# Recognition of a phage tail protein by a nanobody

The target was a phage tail protein from Gammaproteobacteria: MPATSQPSRDSILSDPDALSCTIYRAHETDPDGEELDMGDARVIITGQFEPPQEWDAKARADYFDGMPEEAFFTAVFASEAGSDSKGFFTVEADDYAAVTELDGSIAMFYVCERLDDGSYVMLREEDDEE

The starting design was a nanobody (VHH): QVQLVESGGGLVQAGGSLRLSCTASGYTSGFNRMAWYRQAPGKERELVAAITRFGRTDYADSVKGRFTISRDNTKNTVSLQMDSLKPEDTAVYYCNAAVFDYSSISDENFWGQGTQVTVSS

The predicted pose of the binder on its target:
């Protein structure tokens, strides 16, 4: 079976479906410090996350932890800074992505994990004010 | 409101083991990251280990291979298994949990009161 790799950085940056985002990361040494602005990236949201069928009810409950499954997405990212530049970065789990949607609004995503194929699972965050 | 309660600290001889546990109480469902920090007398507080809701772990170099962090999201509990303990591991260990504050694009952090770990030579 052919190995599937994720699209290249150049492919993502030129893709008309890619959205602009800014990546924030927890302060390395002071958890109460301001989040680090890692820089700008492009993101392609490739679909909703589909949990593996072999997960039992406990595995699903532990993973989703009461959050709606439809709030989880798969995505690929490319840093807008070039790979040789000082501003280059790679998105990591525990990062936050502030994504500018087509209507101009900002949607916040938590980067849950990086998958073995180089894509990411993200959780769309909601304002917790009810 | 939110309270973090540590347990499992104590006195142990070098080479021994301890298991720390921390349970969050109060209402919240959304700790993206939980962690253990430690502070020895006269030193700055330092990260020991962190674990995200989705299982990503990070360890200080000084504890890699000796300490293991784990969590149970359904119980809001984080644990630190500490093996091959050394006198330099002596410190107060603090549980930390983070909840994302969407409006400020930052984590809000909660802290336990700490549990003493003393490793005698």
């Amino acid at each position: 079976m052919p190995a599937t790799s994720q699209p290249s950085r150049d492919s993502i940056l030129s893709d008309p479906d890619a959205l602009s985002c800014t990546i924030y990361r927890a302060h390395e040494t002071d958890p109460d410090g301001e989040e680090l602005d890692m820089g700008d990236a492009r993101v392609i949201i490739t679909g909703q996350f589909e949990p593996p069928q072999e997960w039992d009810a406990k595995a699903r409950a532990d993973y989703f932890d009461g959050m709606p499954e439809e709030a989880f997405f798969t995505a690929v990212f490319a840093s807008e800074a070039g790979s040789d530049s000082k501003g280059f970065f790679t998105v990591e789990a525990d990062d936050y992505a502030a994504v500018t949607e087509l209507d101009g609004s900002i949607a916040m995503f938590y980067v849950c994990e990086r998958l073995d194929d180089g894509s990411y699972v993200m959780l769309r965050e909601e304002d917790d004010e009810e | 409101q939110v309270q973090l309660v540590e347990s499992g600290g104590g006195l142990v001889q070098a080479g021994g083991s301890l298991r720390l546990s921390c349970t969050a109480s109060g209402y919240t469902s959304g700790f993206n990251r939980m962690a253990w920090y430690r502070q020895a007398p006269g030193k700055e507080r330092e990260l020991v280990a962190a674990i995200t809701r989705f299982g990503r772990t990070d360890y200080a170099d000084s504890v890699k291979g000796r300490f293991t962090i784990s969590r149970d999201n359904t119980k809001n509990t984080v644990s630190l298994q500490m093996d091959s303990l050394k006198p330099e591991d002596t410190a107060v260990y603090y549980c930390n949990a983070a909840v994302f504050d969407y409006s400020s694009i930052s984590d809000e952090n909660f802290w336990g009161q700490g549990t003493q770990v003393t490793v005698s030579s």

Residues are numbered sequentially along each chain, not by an antibody convention. Every structure was a computer model, and every effect on binding was predicted from such models rather than measured.

The starting design met an acidic, partly aromatic surface with all three binding loops. In CDR1, Asn32 hydrogen-bonded to target Tyr96, and Arg33 formed a salt bridge with target Asp94. In CDR2, Phe54 sat among aromatic side chains, while Arg53 and Arg56 paired with target Asp65 and Glu92. CDR3 lay across target Tyr24, Glu35, Tyr96 and Met108, and framework residues Tyr37 and Trp111 rested against target Pro31. Each new design was made from, and compared with, the best so far, called the template.

1. With tyrosine in place of Arg33 and serine in place of Phe100, computed binding went down. Tyr33 found no lasting partner to replace the salt bridge to target Asp94. Phe100 had covered target Tyr96, Met108 and Glu125, whereas Ser100 lay against target Asp62, the nanobody having docked differently. The loss could not be assigned to either change alone.

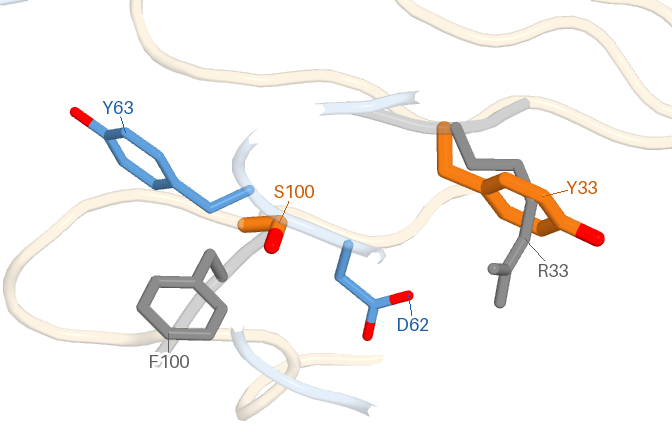
Tyrosine in place of Arg33 and serine in place of Phe100 near target Asp62 and Tyr63, with the old binder overlaid on the new pose (old side chains gray, new ones orange, target residues blue). Throughout, dashed lines are the polar contacts of just the one model drawn; a bond that most other predictions lack is treated as absent in the text.

2. Tyrosine in place of Thr52 was predicted to impair binding severely. The threonine had fitted against target Asp94, and with tyrosine the nanobody could not be placed reliably. A large ring may not fit in this part of CDR2.

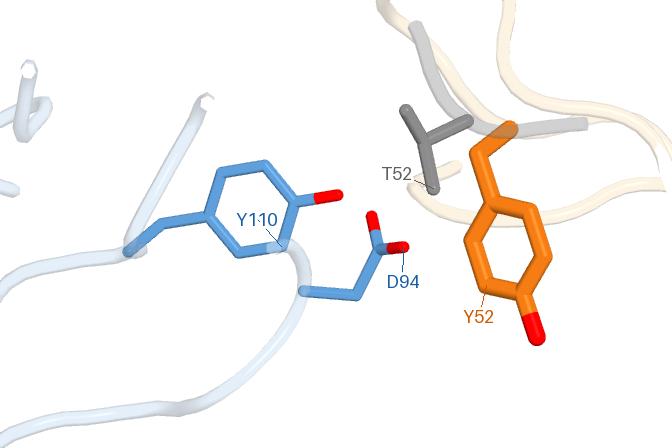
Tyrosine in place of Thr52, with target Asp94 and Tyr110.

3. The design with glycine in place of Arg33 ranked lower. Glycine, having no side chain, kept no consistent hold on the target. Binder Arg56 took over the salt bridge to target Asp94 but gave up its own to Glu92, so the rearrangement apparently did not make up the loss.

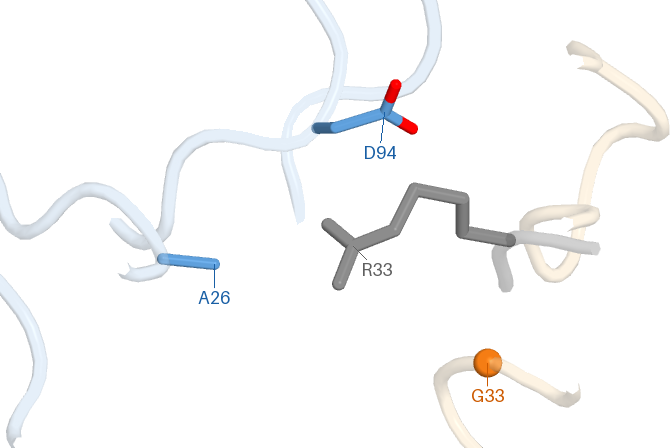
Glycine in place of Arg33, with target Ala26 and Asp94.

4. Valine in place of Asp107 was expected to hurt binding. This CDR3 aspartate had hydrogen-bonded to target Tyr96 and, through its backbone, to target Glu35, although the two acids lay close together. Valine removed the like charge but also the side chain's ability to form hydrogen bonds. That may have mattered, though the resulting model was too uncertain to show it.

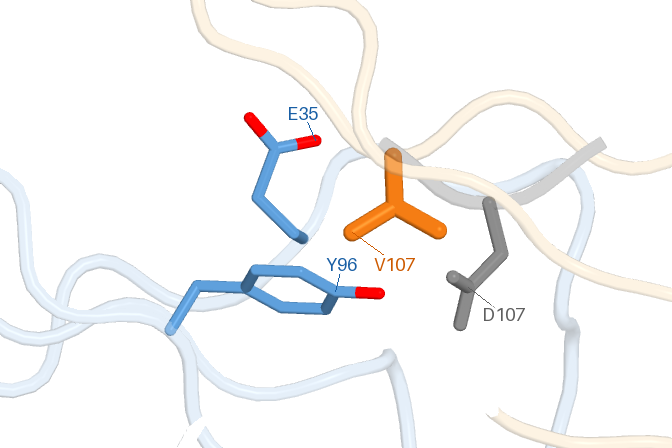
Valine in place of Asp107, with target Glu35 and Tyr96.

5. Lysine in place of Arg33, together with glycine in place of Asp107, was predicted to destabilize the complex. No dependable arrangement emerged. Lysine kept the positive charge but might pair less well with target Asp94, and glycine might loosen CDR3 beside target Glu35. Their effects could not be separated.

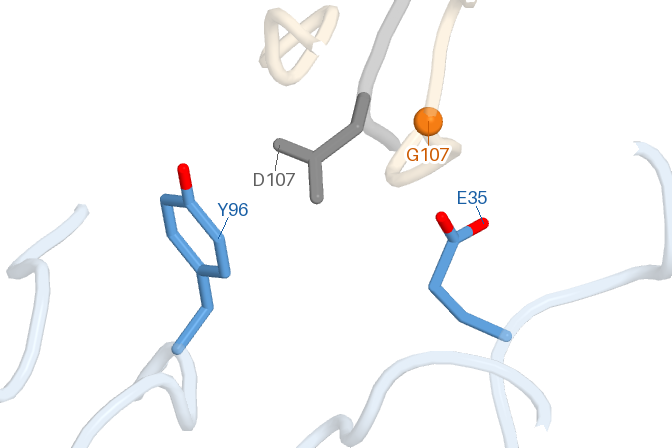
Glycine in place of Asp107, with target Glu35 and Tyr96.

6. With glutamine in place of Arg56 and histidine in place of Asn109, computed binding went up. Position 56 traded its salt bridge with target Glu92 for packing against target Ala93 and Glu113. His109, like the asparagine, lay on target Pro31 and hydrogen-bonded to its backbone. The salt bridge thus seemed dispensable, although either change could have supplied the gain. Both were carried forward in the new template.

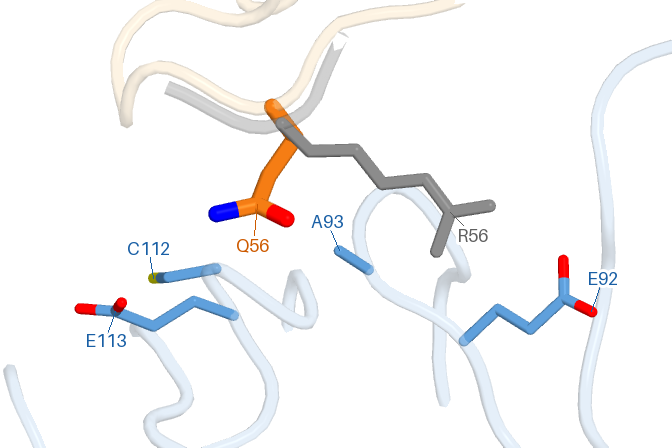
Glutamine in place of Arg56, with target Glu92, Ala93, Cys112 and Glu113.

7. Tryptophan in place of Gln56 ranked lower than the template. The indole kept the contact with target Ala93 but exchanged Glu113 for Asp94, while binder Tyr102 picked up target Asp127. The bulky ring may have crowded Asp94, already the partner of binder Arg33 and Thr52.

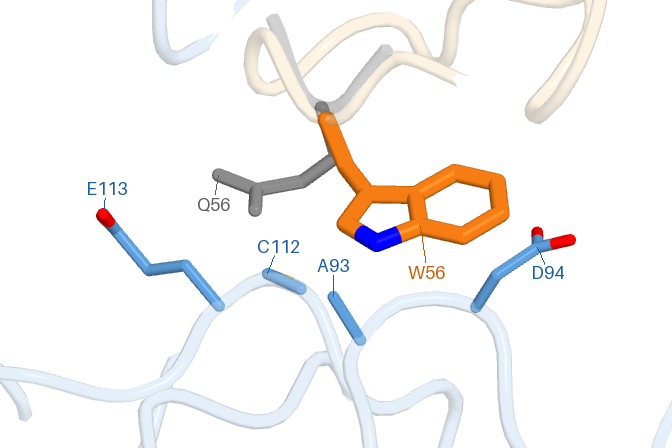
Tryptophan in place of Gln56, with target Ala93, Asp94, Cys112 and Glu113.

8. Leucine in place of Asn32, combined with arginine in place of Gln56, sent computed binding sharply down. The nanobody's position became uncertain. Asn32 had lain against target Tyr110 and made a hydrogen bond to Tyr96 that a leucine side chain cannot form. Since the starting design had accommodated Arg56, leucine was the likelier cause, though it was not tested alone.

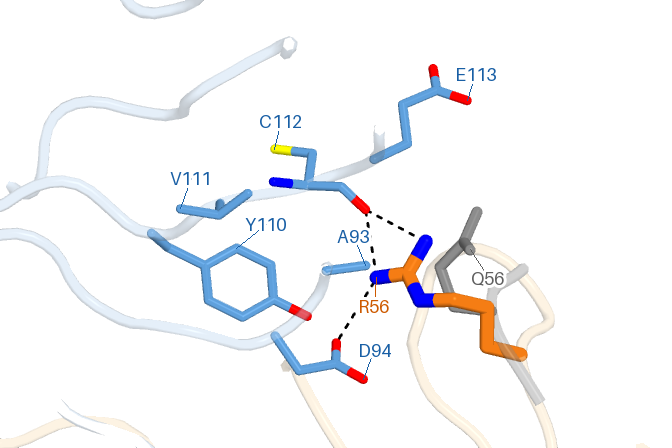
Arginine in place of Gln56, with target Ala93, Asp94, Tyr110 and Glu113.

9. A design with arginine in place of both Phe54 and Tyr102 ranked far lower. Phe54 had nestled among target Tyr63, Phe72, Tyr110 and Cys112. Tyr102 had touched target Tyr96 and Met108 and hydrogen-bonded to Glu125. The new design had no well-defined placement. Despite the target's overall acidity, one or both of these largely nonpolar sites probably suited a ring better than a charge.

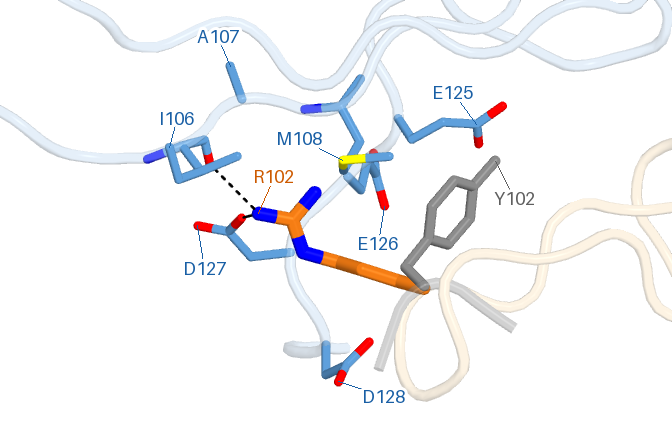
Arginine in place of Tyr102, with target Met108, Glu125 and Asp127.

10. Valine in place of Thr52 was predicted to impair binding. Both residues lay against target Asp94, so the contacts did not explain the difference. The two are nearly the same shape, which suggested that a hydroxyl was preferable to a methyl beside the carboxylate.

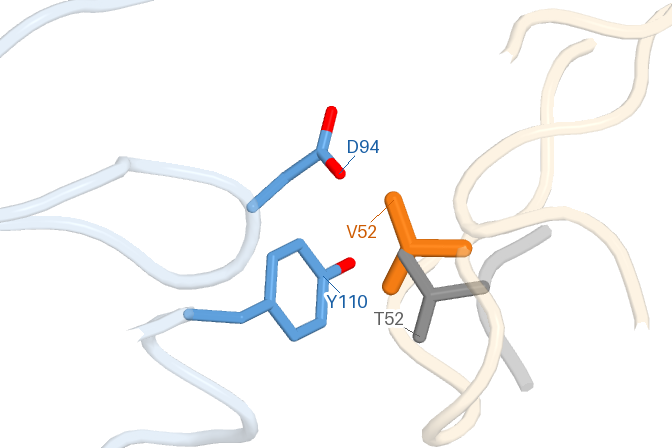
Valine in place of Thr52, with target Asp94 and Tyr110.

11. Threonine in place of Asp107 was predicted to stabilize the complex. It kept the backbone hydrogen bond to target Glu35 and replaced the close approach of like charges with a further hydrogen bond to that residue. Elsewhere, binder Tyr102 lost its packing against target Glu125. Valine had also removed the charge yet ranked lower, albeit on an earlier template, so the hydroxyl probably mattered. This design became the template.

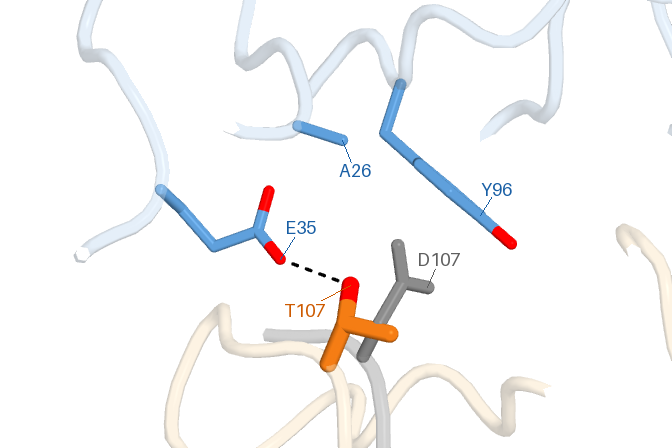
Threonine in place of Asp107, with target Ala26, Glu35 and Tyr96.

12. With aspartate in place of Asn32, computed binding fell steeply. The hydrogen bond to target Tyr96 disappeared, and Asp32 only grazed that residue and Tyr110. Aspartate matches asparagine in size, but it lacks the amide's hydrogen-bond donor, and its charge was probably unwelcome near target Glu125.

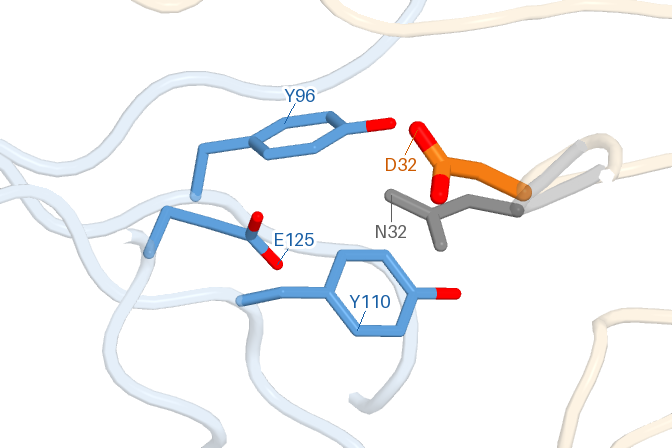
Aspartate in place of Asn32, with target Tyr96, Tyr110 and Glu125.

13. Isoleucine in place of Gln56 left computed binding essentially unchanged. Isoleucine stayed against target Ala93 but no longer reached Glu113, suggesting that neither that contact nor the amide was essential. The template kept its glutamine.

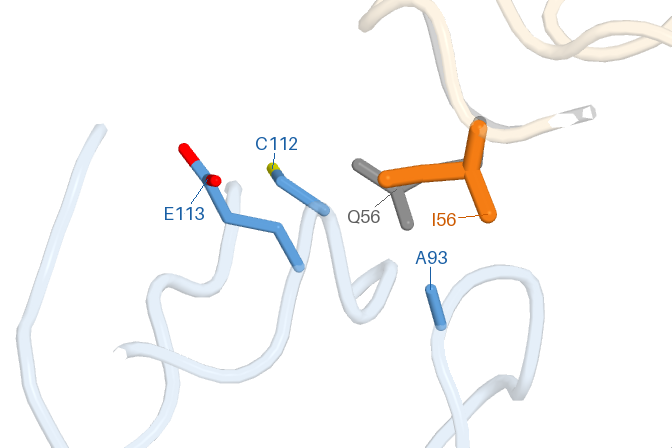
Isoleucine in place of Gln56, with target Ala93, Cys112 and Glu113.

14. Glutamine in place of Asn32, along with leucine in place of Phe54, was expected to hurt binding greatly. The model gave no trustworthy view of the new contacts. The longer amide may have overshot target Tyr96, and leucine may have been a poor substitute for a flat ring among target Tyr63, Met67, Phe72, Tyr110 and Cys112. Either change, or both, could have been responsible.

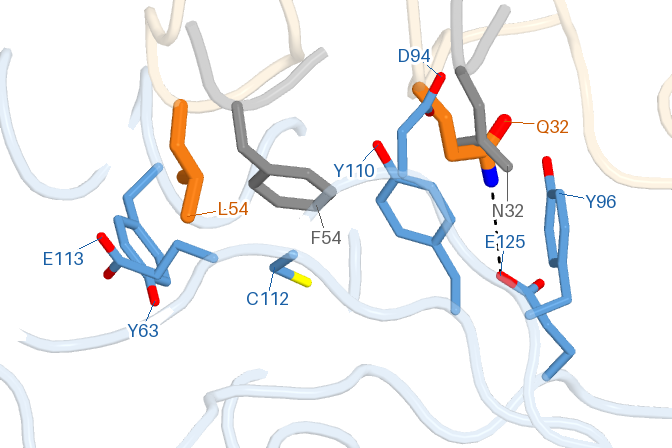
Leucine in place of Phe54 and glutamine in place of Asn32, with target Tyr63, Tyr96, Tyr110 and Cys112.

15. Proline in place of Phe100 ranked far lower. It still touched target Tyr96 but lost Met108, while binder Tyr102 regained target Glu125. These shifts seemed modest for so large a drop. Proline offers less surface and restricts the backbone, so it may also have strained CDR3.

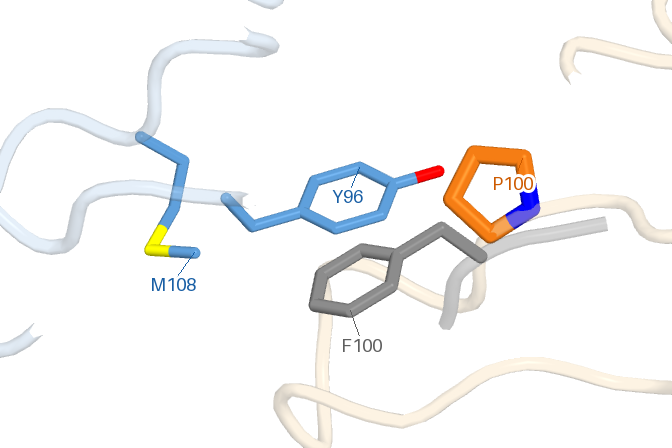
Proline in place of Phe100, with target Tyr96 and Met108.

16. Tryptophan in place of Tyr102 was predicted to improve binding. In the template, the tyrosine had rested only on target Met108. The larger indole spread over target Tyr96, Ala97, Ala98 and Met108, and the new residue hydrogen-bonded to Glu125. Binder Phe100 and Ile105 both gave up target Met108, and Phe100 gained target Tyr24. The broader coverage of the target's strands probably outweighed those losses, and the change was kept.

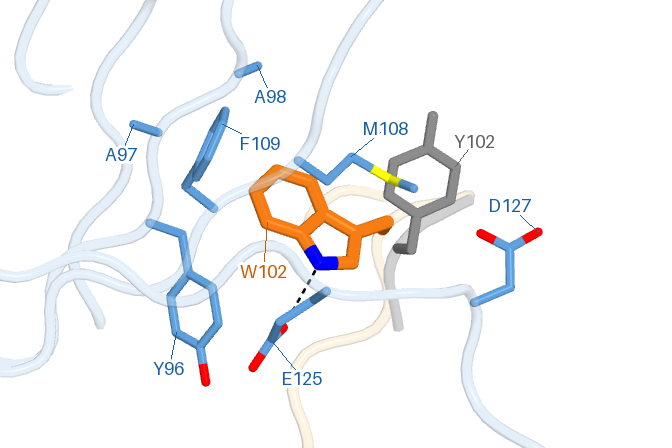
Tryptophan in place of Tyr102, with target Tyr96, Ala97, Ala98, Met108 and Glu125.

Design 16 was the best overall: QVQLVESGGGLVQAGGSLRLSCTASGYTSGFNRMAWYRQAPGKERELVAAITRFGQTDYADSVKGRFTISRDNTKNTVSLQMDSLKPEDTAVYYCNAAVFDWSSISTEHFWGQGTQVTVSS

It carried Gln56, Trp102, Thr107 and His109, ranked far higher than the starting design, and had a confidently predicted interface.

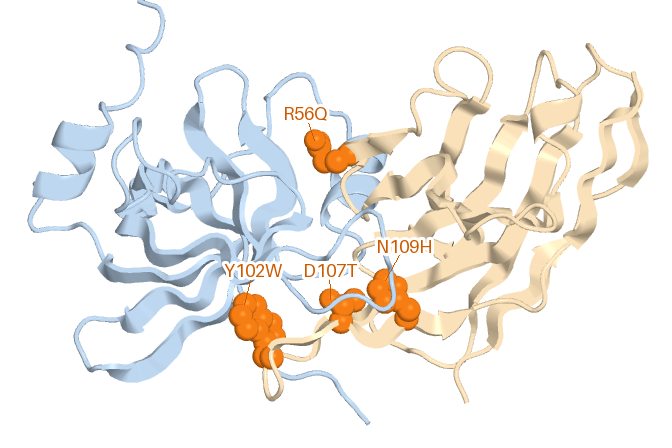
The whole final complex, with the target in pale blue, the binder in pale orange and the side chains that differ from the start as orange spheres.

The predictions favored aromatic side chains on the target's nonpolar patches: binder Phe54 in the cluster around target Tyr63, Phe72 and Tyr110, Phe100 against target Tyr24 and Tyr96, and Trp102 across the strands bearing Tyr96 and Met108. The evidence for Phe54 was indirect, since it was never changed alone.

Around these rings, they favored closely matched polar groups. These were a short neutral amide at binder position 32 for target Tyr96 and Glu125, arginine at 33 and threonine at 52 for target Asp94, and threonine at 107 for target Glu35. Binder position 56 accepted a medium-sized neutral residue, either glutamine or isoleucine. The salt bridge from binder Arg53 to target Asp65, and the grouping of binder Tyr37, His109 and Trp111 around target Pro31, were present in the final model but were not tested separately.

On the binder, the predictions argued against acids at 32 and 107, bulky rings at 52 and 56, valine in place of the polar residues at 52 and 107, proline at 100, and the loss of Arg33.